Reading an antibody interface with a Mesorhizobium DUF982 protein

The starting design is an antibody Fv set against a DUF982 domain-containing protein from Mesorhizobium. Its heavy chain (HC) lies mainly on an acidic helix, and its light chain (LC) covers neighbouring strands and loops.

Target: MNDRMFDNPVFVSEWKSLVQEIACLEDALEFLYEWPKNRRGPIYQTALRACQRAFDSGYPLSAARDAFAGFAKSANILEAVGTPPPWMLAPANHGGVAT

Starting design: VH: QVQLVQSGAEVKKPGASVKVSCKAFGYNLLKNKMHWVRQAPGQGLEWVGWIYARFDSTRYAQKFQGRVTMTRDTSISTAYMELSRLRSDDTAVYYCARQLSSRSSAFASWGQGTMVTVSS VL: DIQMTQSPSSVSASVGDRVTIACQASQYIYNFLNWYQQRPGKAPQLLIYAASNLHSGVPSRFSGSGSGTDFTLTINSLQPEDFATYYCQQHSAGSVTFGGGTKLEIK

Folding the sequences together gives this model.
Amino acid sequence: MNDRMFDNPVFVSEWKSLVQEIACLEDALEFLYEWPKNRRGPIYQTALRACQRAFDSGYPLSAARDAFAGFAKSANILEAVGTPPPWMLAPANHGGVAT
Amino acid sequence: QVQLVQSGAEVKKPGASVKVSCKAFGYNLLKNKMHWVRQAPGQGLEWVGWIYARFDSTRYAQKFQGRVTMTRDTSISTAYMELSRLRSDDTAVYYCARQLSSRSSAFASWGQGTMVTVSS
Amino acid sequence: DIQMTQSPSSVSASVGDRVTIACQASQYIYNFLNWYQQRPGKAPQLLIYAASNLHSGVPSRFSGSGSGTDFTLTINSLQPEDFATYYCQQHSAGSVTFGGGTKLEIK
């Protein structure tokens, strides 16, 4: 058992793709490994190094999470966390009803 | 087409351990997280944990922490779940389930289930 | 952990009916909500992922809606093979929680 969970997940989505939760270091590394090679600029490389160092050694998990979030922001895939969409502010009930 | 084939039913006494296997066919099983889910007779589904074979990493539900161990053998495309210090309320069908993809955590492929019965 | 409250716990319906099943999360989970069908004696099967996306091979009479905390599975024009138990499942904060299930029985 290992404990590489982020204190605060990073949420990402690419255009109209599904919102994905990056909850742990392994999730972040998998995302980075699958990122298109032609889009791996300097900010990507910083995130990859930080996440790899955290996986291989004692580099702080929180710093790796923040580096990944910085990459996500620079790639314009970072989703806001903890803020409900405006349409969620009024009660809306879609509860189950048999018809 | 991915198929997950689990080991056969087990009958155990309280205090013993059980190790359930899950063999993958038609896919490199261990590229994505493998989850374990159990279902007591007549009850709902309960998540046990996952193993991420690429990283040799695991995460267990708090309820099972200290009693469950998940491993894998990539040479035979097989994942394992071992539950120790068994109690009668561990009687359940245990399923392995594979994530749909690295970007989606839905469980697209399920094993057939392994019944584990714990009785004196 | 995030609690998933699923309702109703059971429902009786006839072939051709429309059935809705609700699932409520104890905190905001965006669209991280999946739906499964489990026929008696079988493993669960994925129906809907990310709240509203039909899994490959799932008939179009199934649909999912909702986001945040309130989610709905709808079965239009109920068929005989749809009599099963349905579960919602969330994934958030590195954990997985299932709803209690809804048993759909033939009237």

Numbering is sequential along each chain, and residues without an HC or LC label belong to the target. All structures and binding changes here are computational predictions, not measurements.

On the helix, HC K33 and HC R54 form salt bridges with D27 and E30 respectively, while HC Y52 and HC F55 supply packing. On the strands, LC Y30 meets F11, and LC F32 rests against F11, V19 and E21. This design is our first template.

The first mutant combines LC Y30->R and LC A93->R. It is predicted to be beneficial and becomes the template. In CDR-L1, arginine trades tyrosine's packing on F11 and V81 for glancing contacts. In CDR-L3, LC R93 keeps the backbone hydrogen bond to E21 and also reaches the backbone of F6 and D7. That reach plausibly helps, although neither replacement is tested alone.

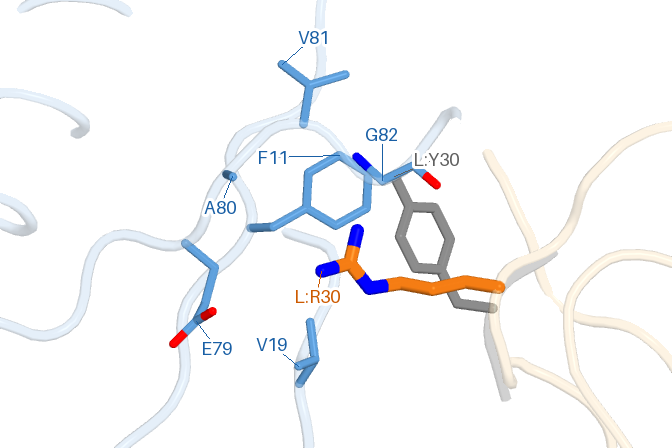
LC Y30->R, old side chain gray and new orange, with target residues including F11, A80 and V81 in blue. These views use one predicted model apiece and draw its polar contacts as dashes; the description keeps to bonds found in a majority of the models.

Combining HC Y52->A, LC F32->M and LC N53->M is predicted to be strongly deleterious. No reliable pose emerges, so the new contacts are unknown. The likely cost is removing aromatic rings from both the helix (E26, E30) and the strand patch (F11, V19, E21).

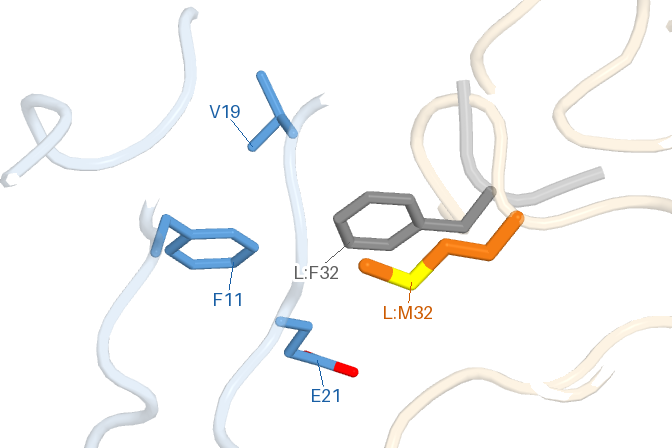
LC F32->M beside target F11, V19 and E21.

For HC R59->F with HC S102->R, the predicted effect is neutral, and the template stays. HC F59 retains contact with M5 and adds N2. In CDR-H3, HC R102 turns serine's hydrogen bond to E34 into a salt bridge and leans on F31. Extra contacts need not improve a design.

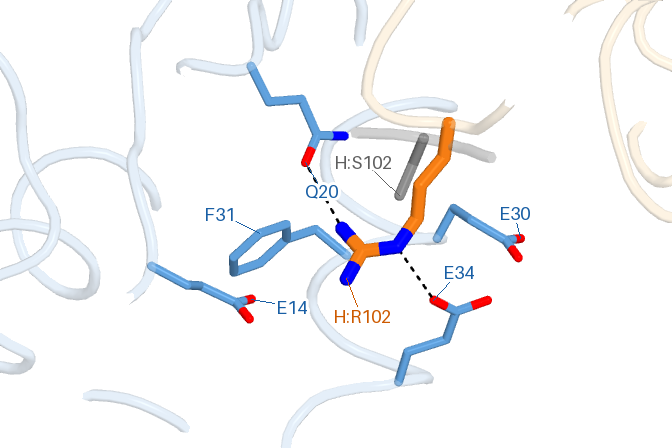
HC S102->R among target Q20, F31 and E34.

The mutant carrying HC R103->K, LC H91->Y and LC S92->T is predicted to be beneficial, and all three replacements enter the template. In CDR-H3, the arginine only brushes the target, whereas lysine pairs with E14 and lies against Q20. Both LC positions still just graze E21, so the new salt bridge is the likeliest explanation.

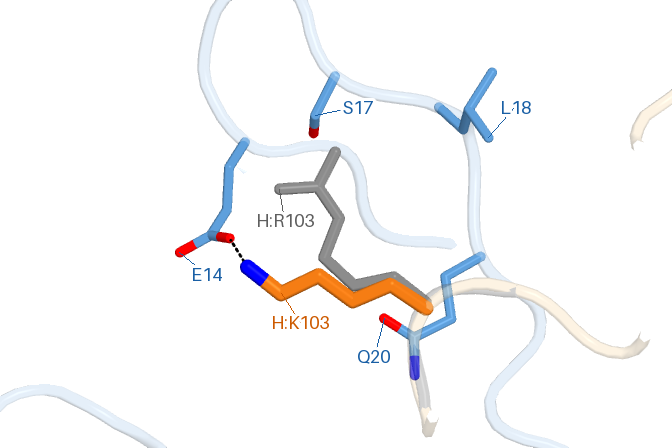
HC R103->K near target E14, L18 and Q20.

Next come HC K103->H and LC T92->K, together predicted to be deleterious. Histidine, shorter and mostly uncharged, loses the E14 salt bridge, while LC K92 makes no bridge to E21 in return. This supports a role for the lysine in CDR-H3.

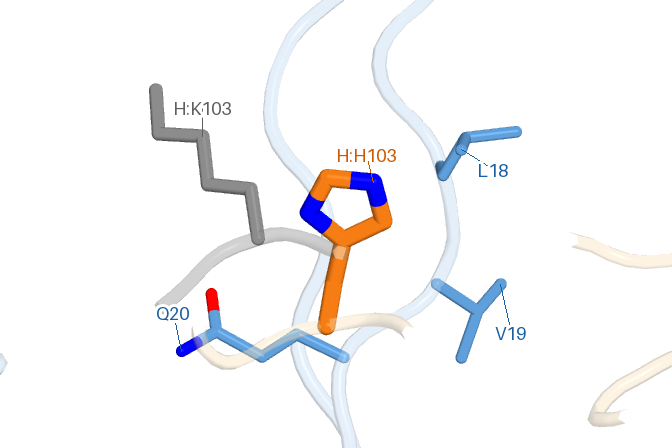
HC K103->H by target L18, V19 and Q20, with the old binder laid onto the new pose.

With HC K33->R, LC T92->L and LC R93->L, the prediction is deleterious. The contacts do not explain why: HC R33 still pairs with D27, LC L93 preserves the template's contacts with P9 and E21, and LC L92 adds packing against F11 and E21.

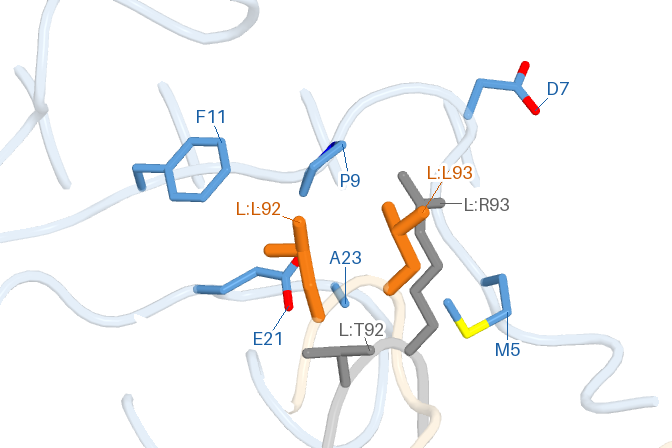
LC R93->L and LC T92->L with target P9, F11 and E21.

HC Y52->I, LC N31->E and LC S95->Q are jointly predicted to be neutral and are not kept. Isoleucine covers E26 and E30 as tyrosine does, suggesting that this CDR-H2 site needs no ring. E30 switches its salt bridge from HC R54 to HC K33, and the LC replacements make little or no contact.

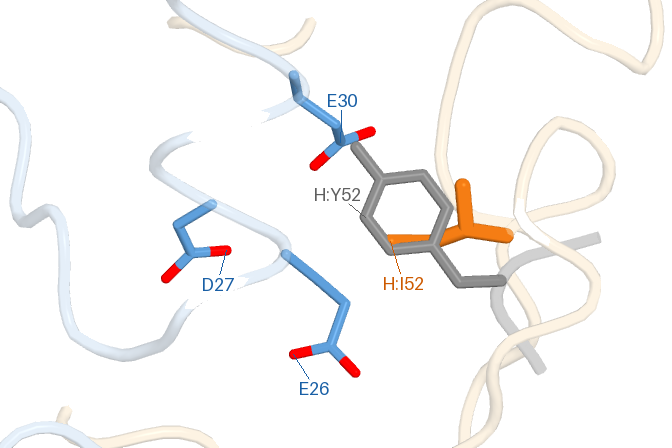
HC Y52->I against target E26, D27 and E30.

A mutant with HC S102->R, LC R30->N and LC R93->Y is predicted to be deleterious. HC R102 bridges to E14 and E34, and LC Y93 keeps the P9 and E21 contacts. However, the template's LC R30 now lies on F11 and hydrogen-bonds to the A80 backbone, whereas the shorter asparagine only meets V81. That loss may outweigh the new charge pairs.

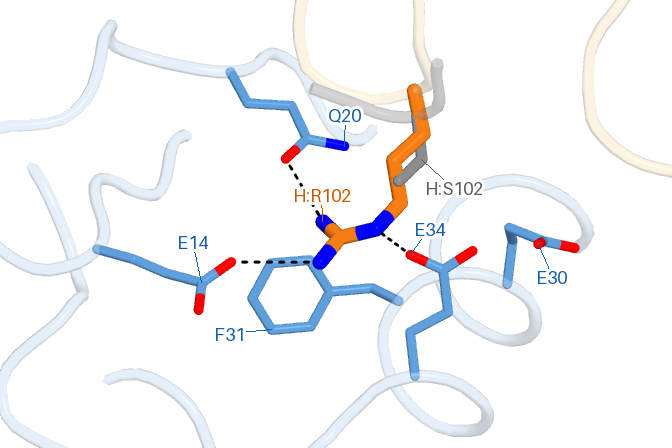
HC S102->R with target E14, Q20, F31 and E34.

Pairing HC S57->N with LC F32->H is predicted to be strongly deleterious. The complex cannot be placed with confidence. In the template, the CDR-H2 serine hydrogen-bonds to R4 and E26, and the CDR-L1 phenylalanine covers F11 and V19. A larger residue may fit the first site poorly, and a more polar ring the second.

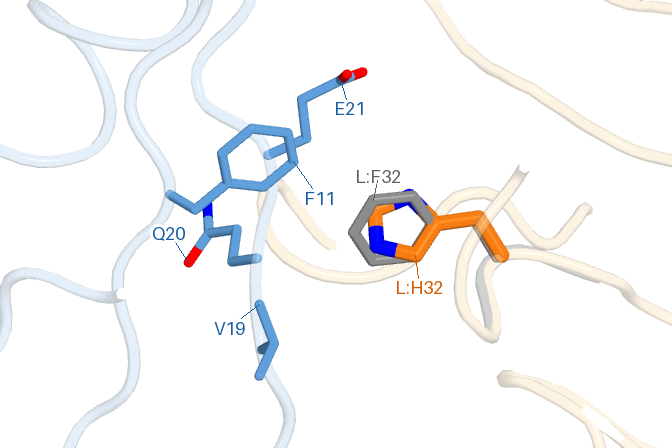
LC F32->H by target F11, V19 and E21, with the mutant laid onto the earlier design's pose.

The replacements HC R59->N and LC G94->K are predicted to be deleterious. Asparagine touches N2 but gives up arginine's salt bridge to D3 and its packing on M5. LC K94 picks up M5, apparently without making up the difference.

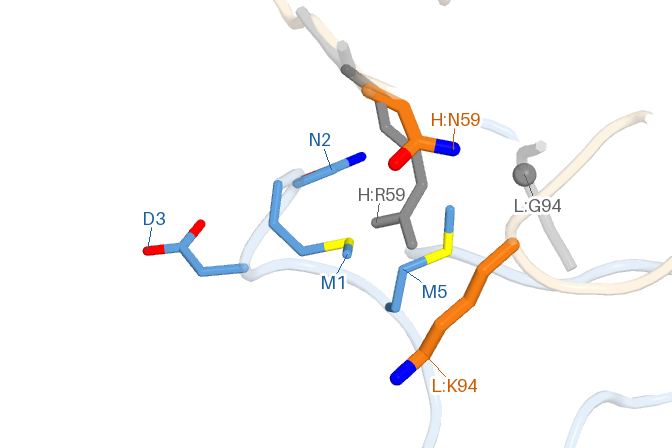
HC R59->N and LC G94->K near target N2, D3 and M5.

For HC S57->V plus LC F32->Q, the prediction is strongly deleterious. Valine sits against N2, D3 and E26 but has no hydroxyl for serine's hydrogen bonds. Glutamine bonds to E21 while abandoning F11 and V19. Either the polar or the hydrophobic loss could be responsible.

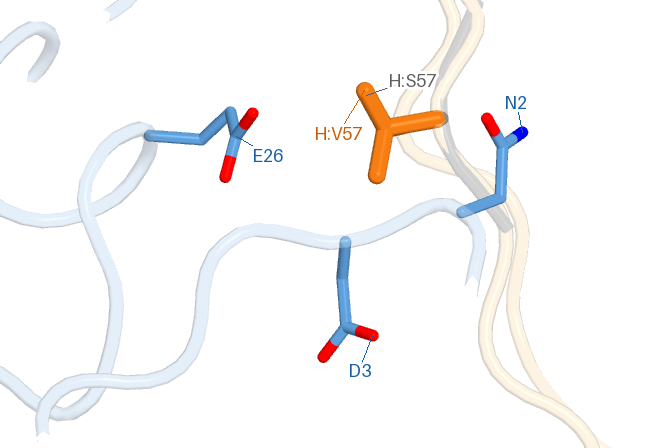
HC S57->V by target N2, D3 and E26, with the old binder laid onto the new pose.

Together, HC K33->H, LC Y28->Q and LC R30->N are predicted to be strongly deleterious. In CDR-H1, histidine forfeits the D27 salt bridge, and LC N30 again lets go of F11 and A80. LC position 28 is peripheral before and after, so the other replacements probably matter more.

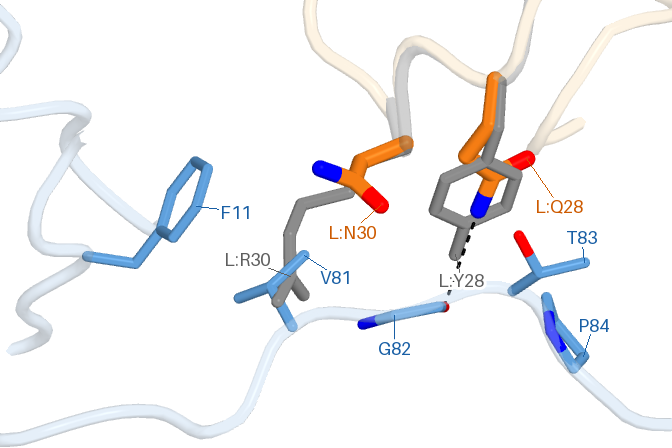
LC R30->N and LC Y28->Q by target F11, V81 and G82, with the old binder laid onto the new pose.

Introducing HC S57->Y and LC R30->V is predicted to be strongly deleterious. Tyrosine exchanges serine's hydrogen bonds for packing on target E26, L29 and F55. The pose shifts, and HC F55 loses its own hold on target L29 and F55, which suggests crowding. LC V30 scarcely reaches V81.

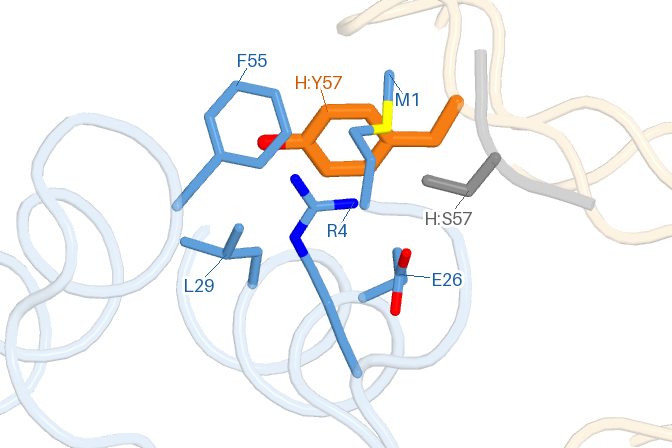
HC S57->Y among target R4, E26, L29 and F55.

HC R54->G with LC R93->K is predicted to be deleterious. Glycine removes the side chain that pairs with E30 and rests on Y33, while LC K93 keeps the backbone bond to E21 but leaves P9. The bridge from HC R59 to D3 also disappears, so several causes are possible.

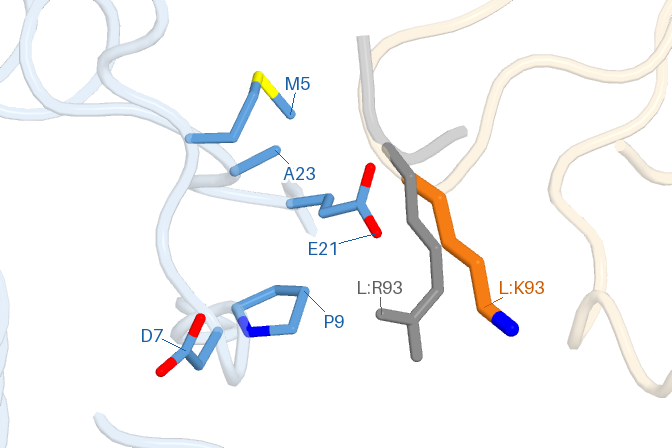
LC R93->K near target D7, P9 and E21.

The combination of HC D56->I, LC N53->Y and LC T92->N is predicted to be deleterious. The CDR-L2 tyrosine makes fuller contact with L18, and the other new side chains only skim the target. HC S57, next to the isoleucine, loses its hydrogen bond to R4, which may contribute.

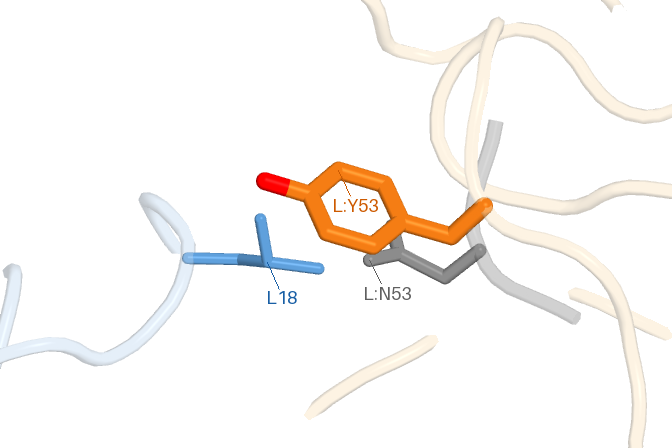
LC N53->Y beside target L18.

The mutant with HC Y52->L and LC S95->R is predicted to be beneficial and becomes the template. Leucine keeps the packing on E26 and E30, while LC position 95 still lacks a stable contact. The pose shifts: HC N32 gains hydrogen bonds to E30 and E34, and the HC K33 backbone bonds to E30. Meanwhile, the bridges from HC R54 to E30 and HC R59 to D3 are lost. Leucine's shape may let CDR-H1 settle onto the helix, but its effect is not isolated.

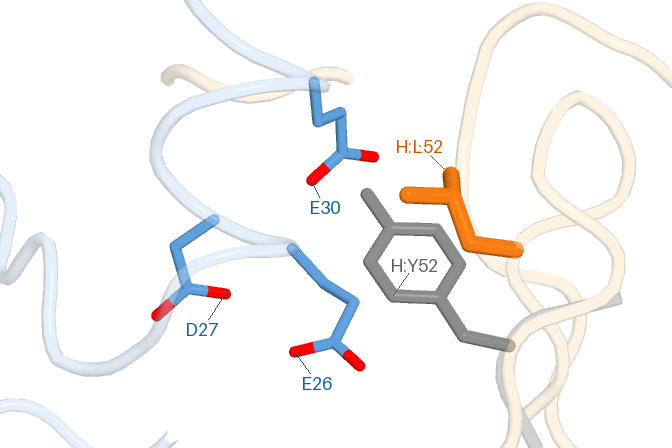
HC Y52->L against target E26, D27 and E30.

This last template is the best overall, with a confidently modelled interface and predicted binding far better than the start. It carries HC Y52->L, HC R103->K, LC Y30->R, LC H91->Y, LC S92->T, LC A93->R and LC S95->R.

Final design: VH: QVQLVQSGAEVKKPGASVKVSCKAFGYNLLKNKMHWVRQAPGQGLEWVGWILARFDSTRYAQKFQGRVTMTRDTSISTAYMELSRLRSDDTAVYYCARQLSSKSSAFASWGQGTMVTVSS VL: DIQMTQSPSSVSASVGDRVTIACQASQYIRNFLNWYQQRPGKAPQLLIYAASNLHSGVPSRFSGSGSGTDFTLTINSLQPEDFATYYCQQYTRGRVTFGGGTKLEIK

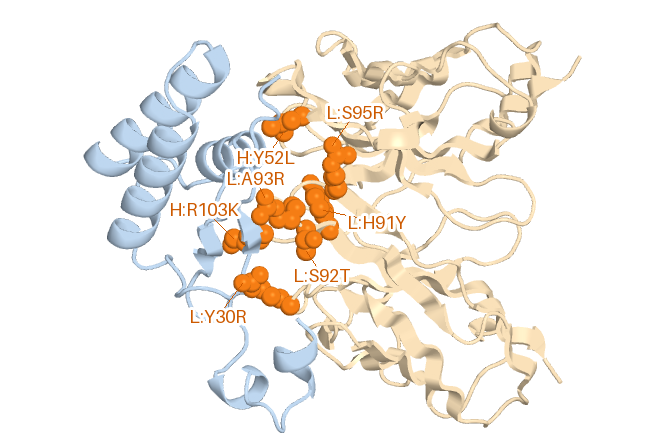
The final complex, target pale blue and binder pale orange, with side chains that differ from the start as orange spheres.

Because replacements always come in groups, the lessons for single positions are inferences. Along the acidic helix, the predictions favor lysine at HC 33 for D27 and E30, hydrogen-bonding residues at HC 32 and HC 102, and hydrophobic packing from leucine at HC 52 and phenylalanine at HC 55. HC R54 covers Y33, HC R59 pairs with E26, and a small serine at HC 57 links R4 and E26.

Around the strands, they favor lysine at HC 103 for E14, phenylalanine at LC 32 for F11 and V19, and arginines at LC 30 and LC 93. They disfavor enlarging HC S57, replacing LC F32 with a polar or flexible side chain, shortening the interface arginines, and swapping either salt-bridging lysine for histidine.